# Helical Recognition of a Streptomyces ABM Domain

The target is a Streptomyces protein containing an ABM (antibiotic biosynthesis monooxygenase) domain.

Target sequence: MIARSWKVWTTVELAEQVAPYLERTGVGRARDTAGNQGAILMRRPAADGTVEFWLLTFWESEEAIRAFAGDDVGRAVLYPEDEAHFTRAAAEVDHFAVVTEG

Its site comprises a helical stretch from Glu13 to Arg24, a second from Pro80 to His85, and the adjoining residues Thr11, Phe86 and Thr87. A 91-residue minibinder presents two helices to this surface.

Starting binder sequence: GPETEEEREEREEIVSEALKLFKIHLDAIRKRVEEGGGKSEEAKADLLAEFASIIARHQAFMAKNPDFANNPEAQELLGELIDAYEELLNQ

Predicted complex (target, then binder):
Amino acid sequence: MIARSWKVWTTVELAEQVAPYLERTGVGRARDTAGNQGAILMRRPAADGTVEFWLLTFWESEEAIRAFAGDDVGRAVLYPEDEAHFTRAAAEVDHFAVVTEG
Amino acid sequence: GPETEEEREEREEIVSEALKLFKIHLDAIRKRVEEGGGKSEEAKADLLAEFASIIARHQAFMAKNPDFANNPEAQELLGELIDAYEELLNQ
Repeated sequence: MIARSWKVWTTVELAEQVAPYLERTGVGRARDTAGNQGAILMRRPAADGTVEFWLLTFWESEEAIRAFAGDDVGRAVLYPEDEAHFTRAAAEVDHFAVVTEG
Repeated sequence: GPETEEEREEREEIVSEALKLFKIHLDAIRKRVEEGGGKSEEAKADLLAEFASIIARHQAFMAKNPDFANNPEAQELLGELIDAYEELLNQ
């Protein structure tokens, strides 16, 4: 199982609009892709006063990730609407082999 | 081929949602300025940086979305963002 880790930031004032946007465009689209094993969306205050959103998606294989993200799996899946929602978004995505699930 | 009515409505909703979000962000910064957030040089610099960020994102969205770029409300909002930046800068 592979964990795919992506982060975005927005203002405190926009956080209530960004959460459902990420639920629809990040969580929803990942869960609708064959080979997805789950998704977790988390948030916390950031040091600069923004709100950090962390999207973790879980995949059975790299092939499943390519079905979601395209051939360049290390690049974030971005949408035109992102510019209105995020003050900053990671352009690159980290991948981890899952060693243990609790 | 010709655009369907559903496709046109989706494009219009993208523009409407973007306008709403940019306005929410602008109003939040204006409120912080009114509450005295621009009184120290550090707080003023932080707010100016945030205005610059909104302006840059608005312009980036215009570059990627012709319907938004050509929308009179979007053009007016960019002017409001720039005016609010300049007003704070000159305090």

All structures and outcomes here are computed predictions, and real binding may differ. Each design makes one edit to the current lead, which is initially the starting binder.

## 1. Isoleucine 54 to leucine

With isoleucine 54 changed to leucine, the design outperforms the starting binder in silico and becomes the current lead. Neither side chain, in the second helix, makes steady contact with the target. Elsewhere, binder Lys20 gains a hydrogen bond to target Gln17, and binder Arg57 gains one to the backbone of target Phe86. Leucine may act indirectly, by adjusting how the helices sit.

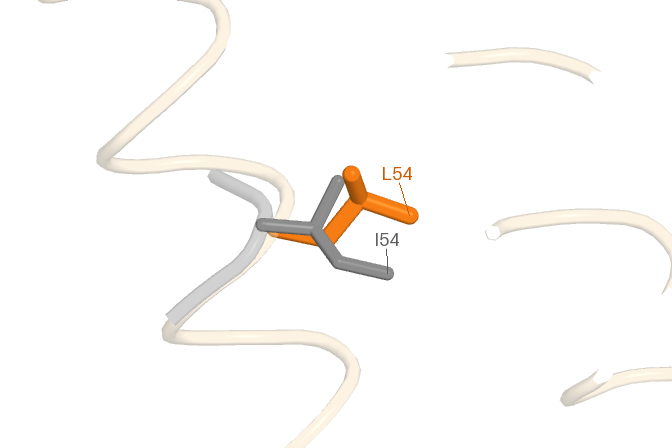
Isoleucine 54 to leucine, with the old side chain gray and the new one orange; target residues, blue in the close-ups, are too distant to appear here. Only one of the repeated predictions is pictured each time, with dashes for its possible hydrogen bonds; some don't hold up in repeat predictions, and the text doesn't count them.

## 2. Isoleucine 14 to tyrosine

Changing isoleucine 14 to tyrosine makes the design underperform by a wide margin in silico. Isoleucine, in the first helix, rests against target Glu81, whereas the tyrosine variant has no reliable pose. The larger ring may not fit there.

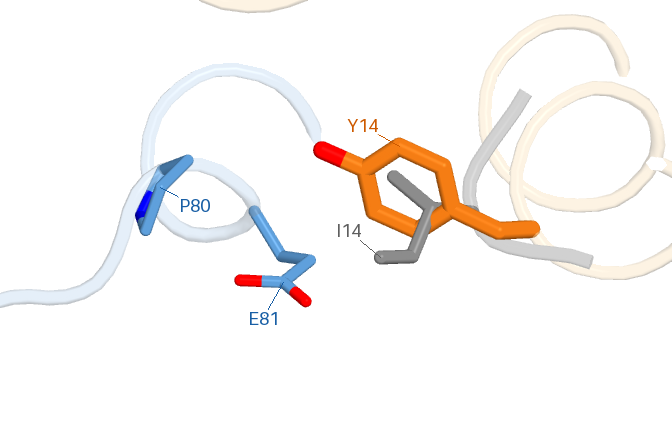
Isoleucine 14 to tyrosine, beside target Pro80 and Glu81.

## 3. Glutamate 50 to arginine

The edit of glutamate 50 to arginine underperforms severely in silico. Glutamate, in the second helix, only grazes target Thr11, yet with arginine the binder cannot be placed with confidence. So faint a contact does not explain the result.

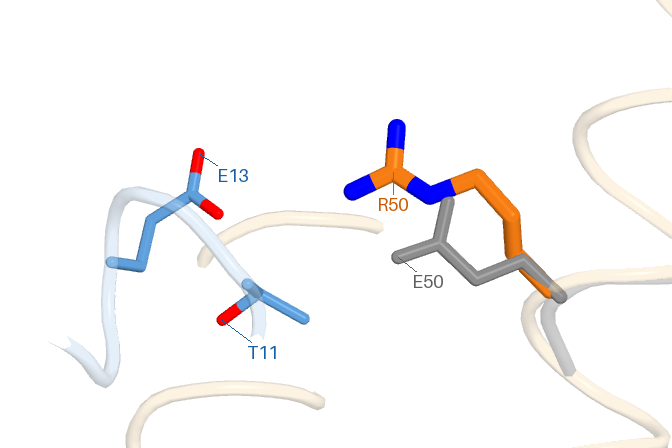
Glutamate 50 to arginine, overlaid on the earlier pose near target Thr11 and Glu13.

## 4. Histidine 25 to glutamine

Histidine 25 to glutamine leaves performance in silico about level. This first-helix position trades contact with target Thr11 for contact with Leu14. Binder Lys20 loses its hydrogen bond to target Gln17, and binder Arg57 loses those to the backbone of target Glu83 and Ala84. Glutamine appears an adequate polar substitute, but the current lead keeps histidine.

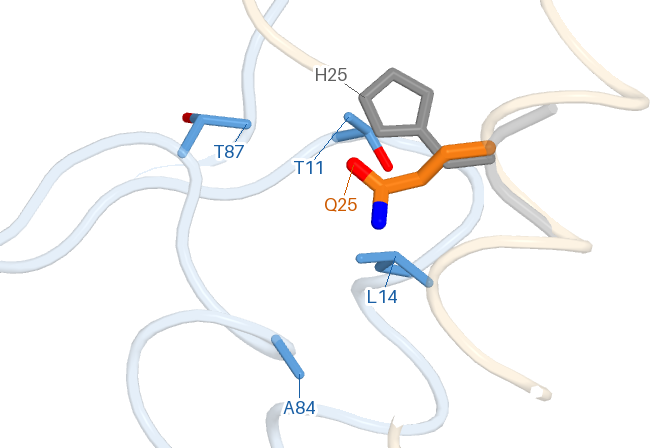
Histidine 25 to glutamine, with target Thr11, Leu14, Ala84 and Thr87.

## 5. Leucine 21 to glutamine

When leucine 21 is changed to glutamine, the design greatly underperforms in silico. From the first helix, leucine nestles among target Leu14, Gln17, Ala84 and His85, bridging both helical stretches. With glutamine, no dependable pose emerges, probably because burying a polar amide here costs hydration and sacrifices hydrophobic packing.

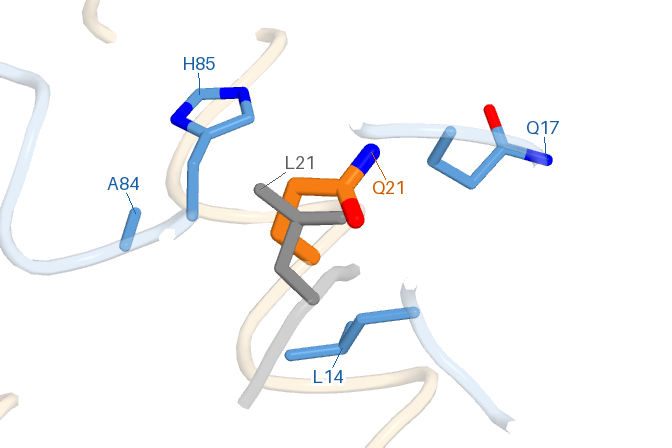
Leucine 21 to glutamine, among target Leu14, Gln17, Ala84 and His85.

## 6. Isoleucine 29 to leucine

Isoleucine 29 to leucine underperforms the current lead in silico. The first-helix isoleucine has no lasting contact with the target, but the variant's placement is uncertain. Interface contacts offer no explanation, and altered packing within the binder is one possibility.

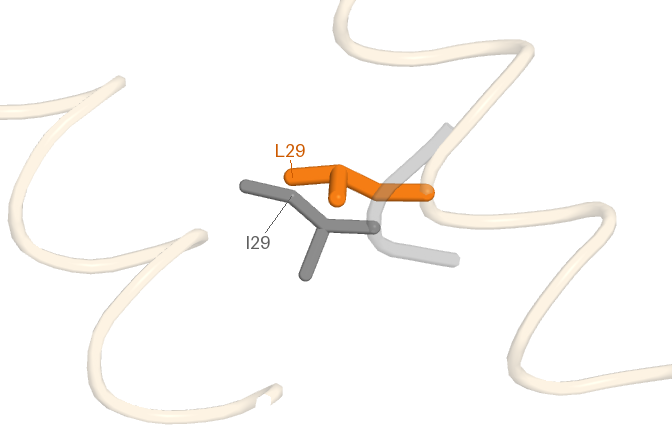
Isoleucine 29 to leucine, with no target residue near enough to draw.

## 7. Phenylalanine 61 to tryptophan

A design changing phenylalanine 61 to tryptophan underperforms heavily in silico. Phenylalanine, in the second helix, lies against target Glu81, Glu83 and Ala84. Tryptophan yields no trustworthy pose, suggesting that its double ring exceeds the available space.

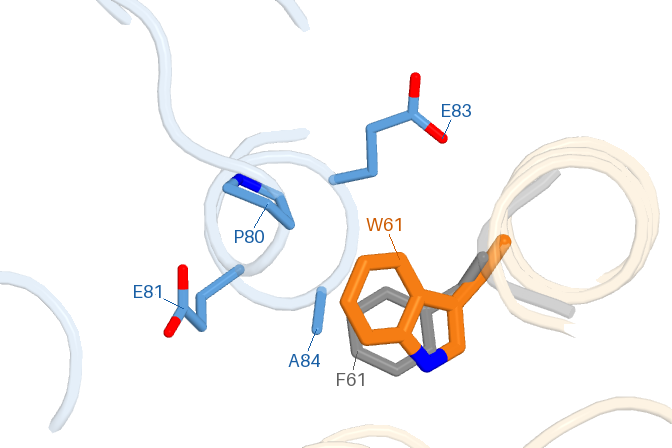
Phenylalanine 61 to tryptophan, facing target Pro80, Glu81, Glu83 and Ala84.

## 8. Lysine 64 to tyrosine

Performance in silico is essentially unchanged by lysine 64 to tyrosine, and the edit is not kept. Lysine, in the second helix, forms a salt bridge with target Glu83. Tyrosine instead leans on target Arg75, with the binder in a different pose. The tie therefore does not show that the salt bridge is dispensable in the original arrangement.

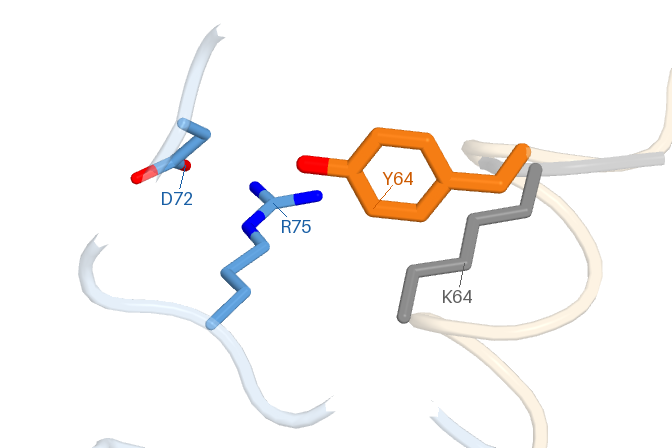
Lysine 64 to tyrosine, with the old binder overlaid on the new pose near target Asp72 and Arg75.

## 9. Alanine 28 to glycine

Alanine 28 to glycine sharply underperforms in silico. The alanine methyl group, on the first helix, touches target Glu13, while the glycine variant has no well-defined placement. Glycine removes that group and tends to destabilize helices, and either effect could be responsible.

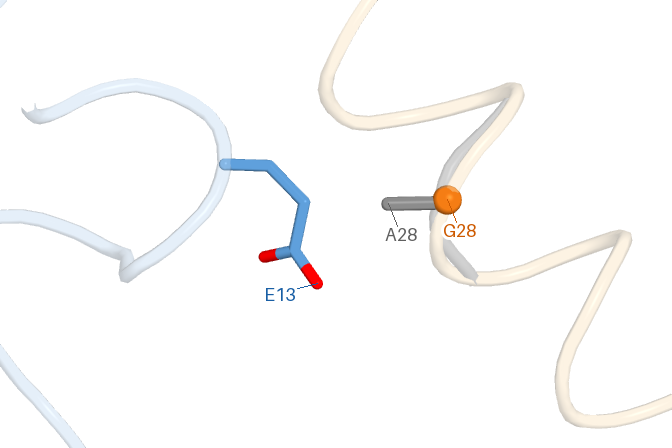
Alanine 28 to glycine, overlaid on the earlier pose beside target Glu13.

## 10. Isoleucine 24 to alanine

With isoleucine 24 changed to alanine, the design underperforms by a large margin in silico. Isoleucine reaches from the first helix to cover target Glu13 and Leu14. Alanine is probably too short to supply that nonpolar surface, and no reliable complex is predicted.

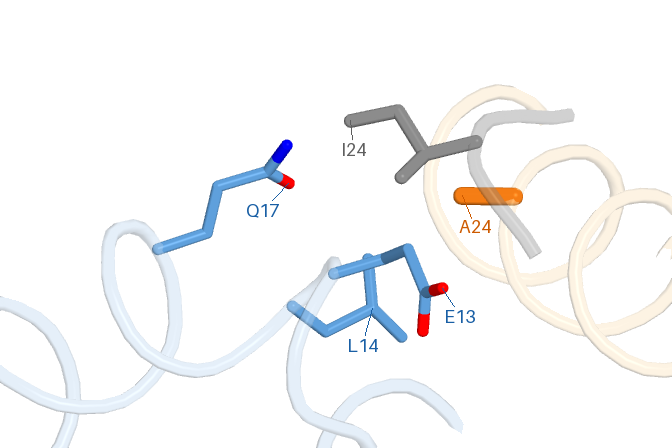
Isoleucine 24 to alanine, opposite target Glu13, Leu14 and Gln17.

## 11. Histidine 25 to leucine

The edit of histidine 25 to leucine underperforms markedly in silico. Histidine sits against target Thr11, whereas leucine leaves the pose unresolved. Since glutamine is tolerated here, the position may need a polar group, or may not accommodate leucine's branched shape.

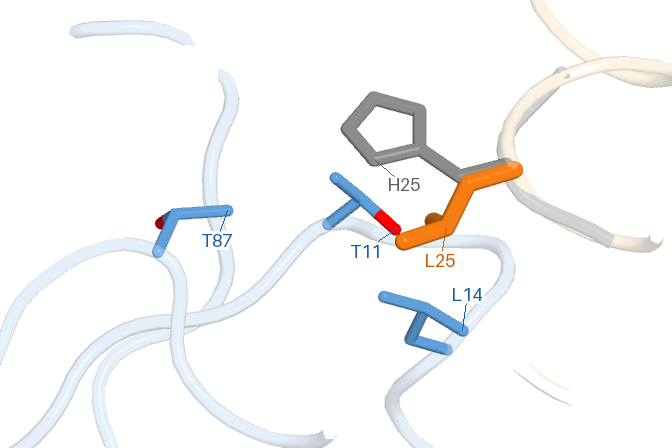
Histidine 25 to leucine, overlaid on the earlier pose with target Thr11, Leu14 and Thr87.

## 12. Arginine 57 to leucine

Changing arginine 57 to leucine produces a design that greatly underperforms in silico. From the second helix, arginine hydrogen-bonds to the backbone of target Glu83, Ala84 and Phe86 and rests on Thr87. Exposed carbonyls at a helix end suit its positive, hydrogen-donating tip. Leucine cannot serve them, which may explain why no convincing pose remains.

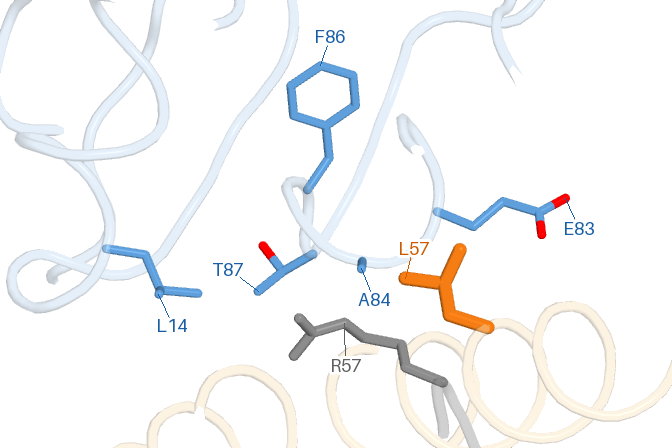
Arginine 57 to leucine, with target Leu14, Glu83, Ala84, Phe86 and Thr87.

## 13. Lysine 20 to tyrosine

Lysine 20 to tyrosine underperforms severely in silico. The first-helix lysine donates a hydrogen bond to target Gln17, and the tyrosine variant cannot be placed reliably. Design 4 loses the same bond without penalty, so the ring's bulk or the lost charge is a likelier cause.

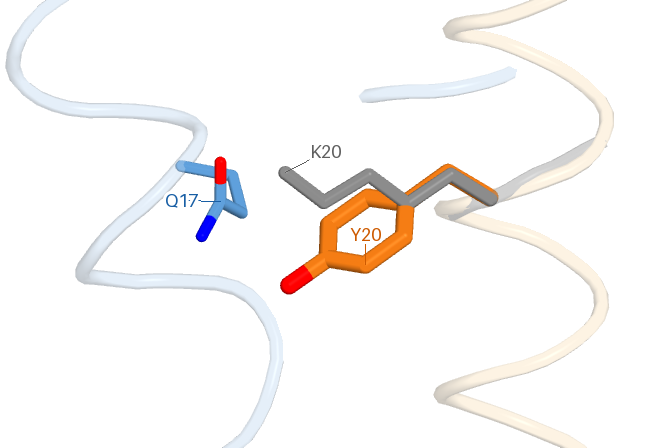
Lysine 20 to tyrosine, overlaid on the earlier pose beside target Gln17.

## 14. Phenylalanine 61 to methionine

With phenylalanine 61 changed to methionine, the design outperforms by a wide margin in silico and becomes the current lead. Methionine keeps contact with target Glu81 and Glu83 but gives up Ala84. Binder Phe22 and Arg57 now press against target Glu83, and binder His25 against target Leu14. Hydrogen bonds are lost from binder Lys20 to target Gln17, and from binder Arg57 to the backbone of target Ala84 and Phe86. Together with the tryptophan result, this suggests that a slimmer, flexible side chain lets its neighbors settle closer.

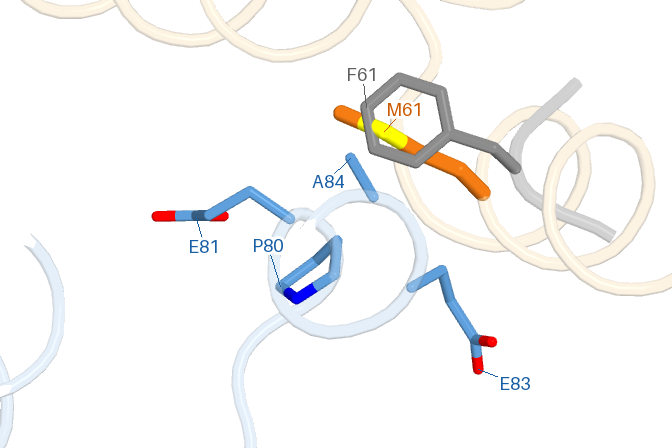
Phenylalanine 61 to methionine, facing target Pro80, Glu81, Glu83 and Ala84.

## 15. Glutamate 5 to proline

Glutamate 5 to proline performs on a par with the current lead in silico and is not retained. Neither residue steadily contacts the target. The position lies near the start of the first helix, where proline is often tolerated.

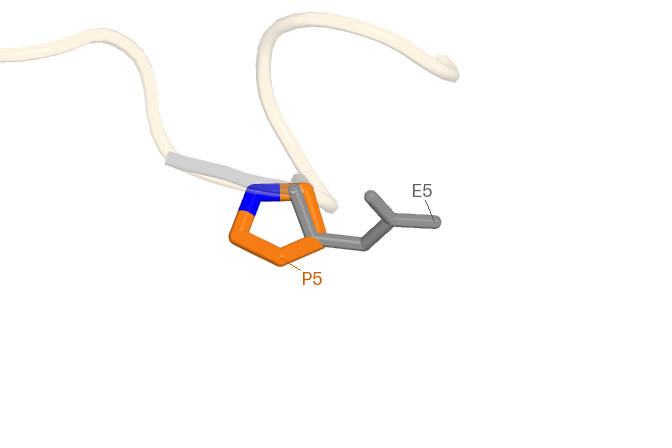
Glutamate 5 to proline, with no target residue close enough to show.

## 16. Alanine 18 to tryptophan

The design changing alanine 18 to tryptophan underperforms heavily in silico. Alanine, in the first helix, just brushes target Ala84. Tryptophan lies against both Glu81 and Ala84, and binder Arg57 regains its bond to the target's Phe86 backbone. However, binder Ile14 leaves target Glu81, and binder Glu17 loses its salt bridge to target Arg24 and hydrogen bond to His85. The ring seems to wedge these partners apart.

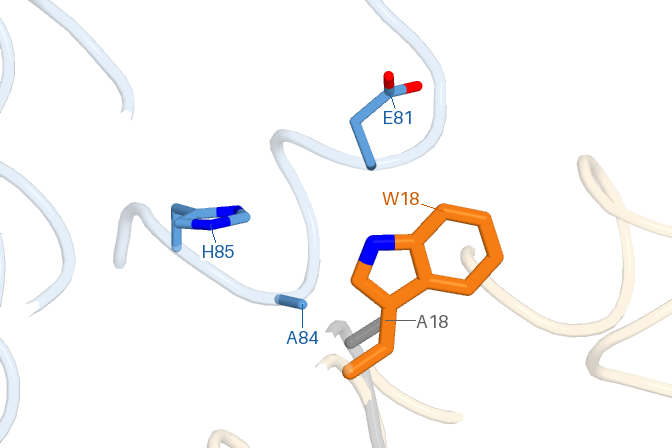
Alanine 18 to tryptophan, with target Glu81, Ala84 and His85.

## 17. Histidine 25 to glutamine

Made with Met61 in place, histidine 25 to glutamine roughly matches the current lead in silico, and histidine stays. Glutamine keeps contact with target Leu14, gives up Thr11 and hydrogen-bonds to the Ala84 backbone, while binder Ile24 loses contact with target Glu13. The gain and losses appear to balance.

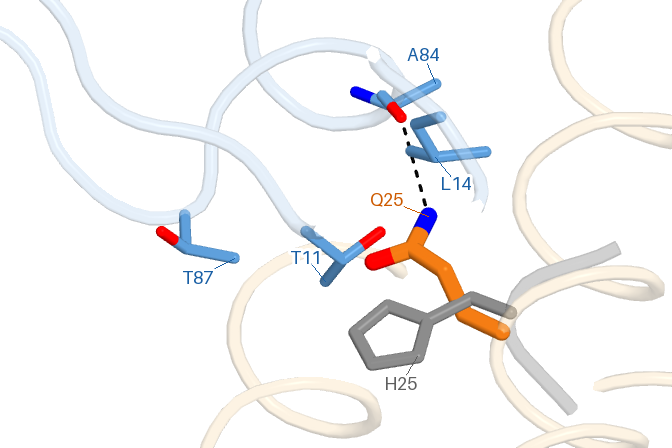
Histidine 25 to glutamine, near target Thr11, Leu14, Ala84 and Thr87.

## 18. Glutamate 17 to leucine

Glutamate 17 to leucine underperforms by a large margin in silico. The first-helix glutamate forms a salt bridge with target Arg24 and both hydrogen-bonds to and rests against His85. Leucine only skims target Gln17 and His85. Binder His25 also leaves target Leu14, although binder Arg57 recovers its bond to the target's Phe86 backbone. As in design 16, losing the carboxylate's interactions appears costly.

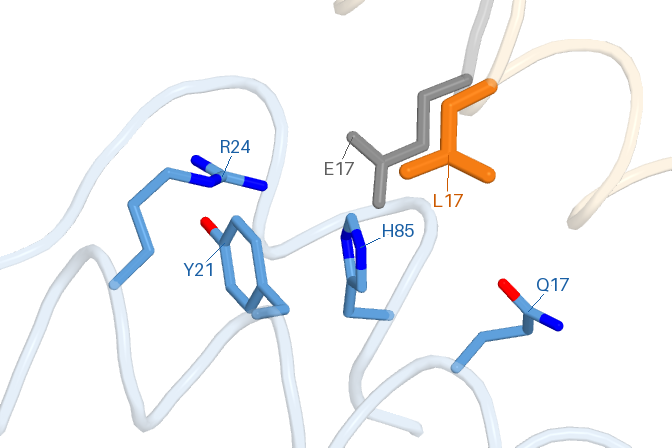
Glutamate 17 to leucine, with target Gln17, Tyr21, Arg24 and His85.

## What the target favors

The best binder overall is design 14, carrying isoleucine 54 to leucine and phenylalanine 61 to methionine. It far outperforms the starting binder in silico, and its interface is predicted with confidence.

Final binder sequence: GPETEEEREEREEIVSEALKLFKIHLDAIRKRVEEGGGKSEEAKADLLAEFASLIARHQAMMAKNPDFANNPEAQELLGELIDAYEELLNQ

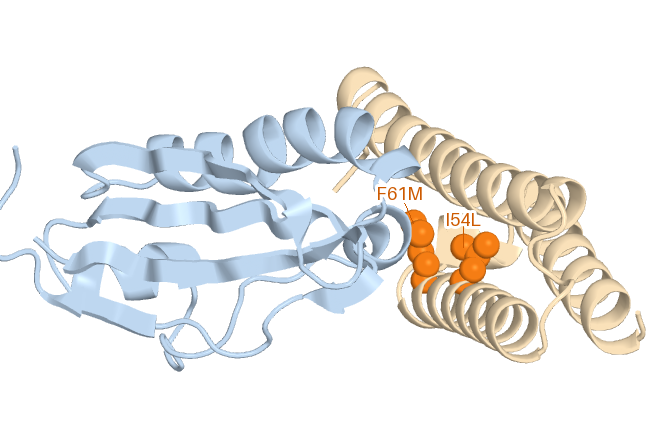
The final complex, with the target pale blue, the binder pale orange and the side chains that differ from the start as orange spheres.

On the binder's first helix, the predictions favor aliphatic side chains: Leu21 between target Leu14 and His85, Ile24 over target Glu13 and Leu14, and Ile14 against target Glu81. They also favor an acid at position 17 to meet target Arg24 and His85, alanine at 18 and 28, and histidine or glutamine at 25.

On the second helix, they favor Arg57 to engage the target's backbone at Glu83, flexible Met61 against target Glu81 and Glu83, and Leu54 away from the interface. Binder Lys64 pairs with target Glu83, though tyrosine does about as well in another pose.

The predictions disfavor large rings at binder positions 14, 18, 20 and 61, glutamine at 21, smaller residues at 24 and 28, and leucine in place of the polar residues at 17, 25 and 57. Binder Ile29 and Glu50 are also best retained, despite little or no contact with the target.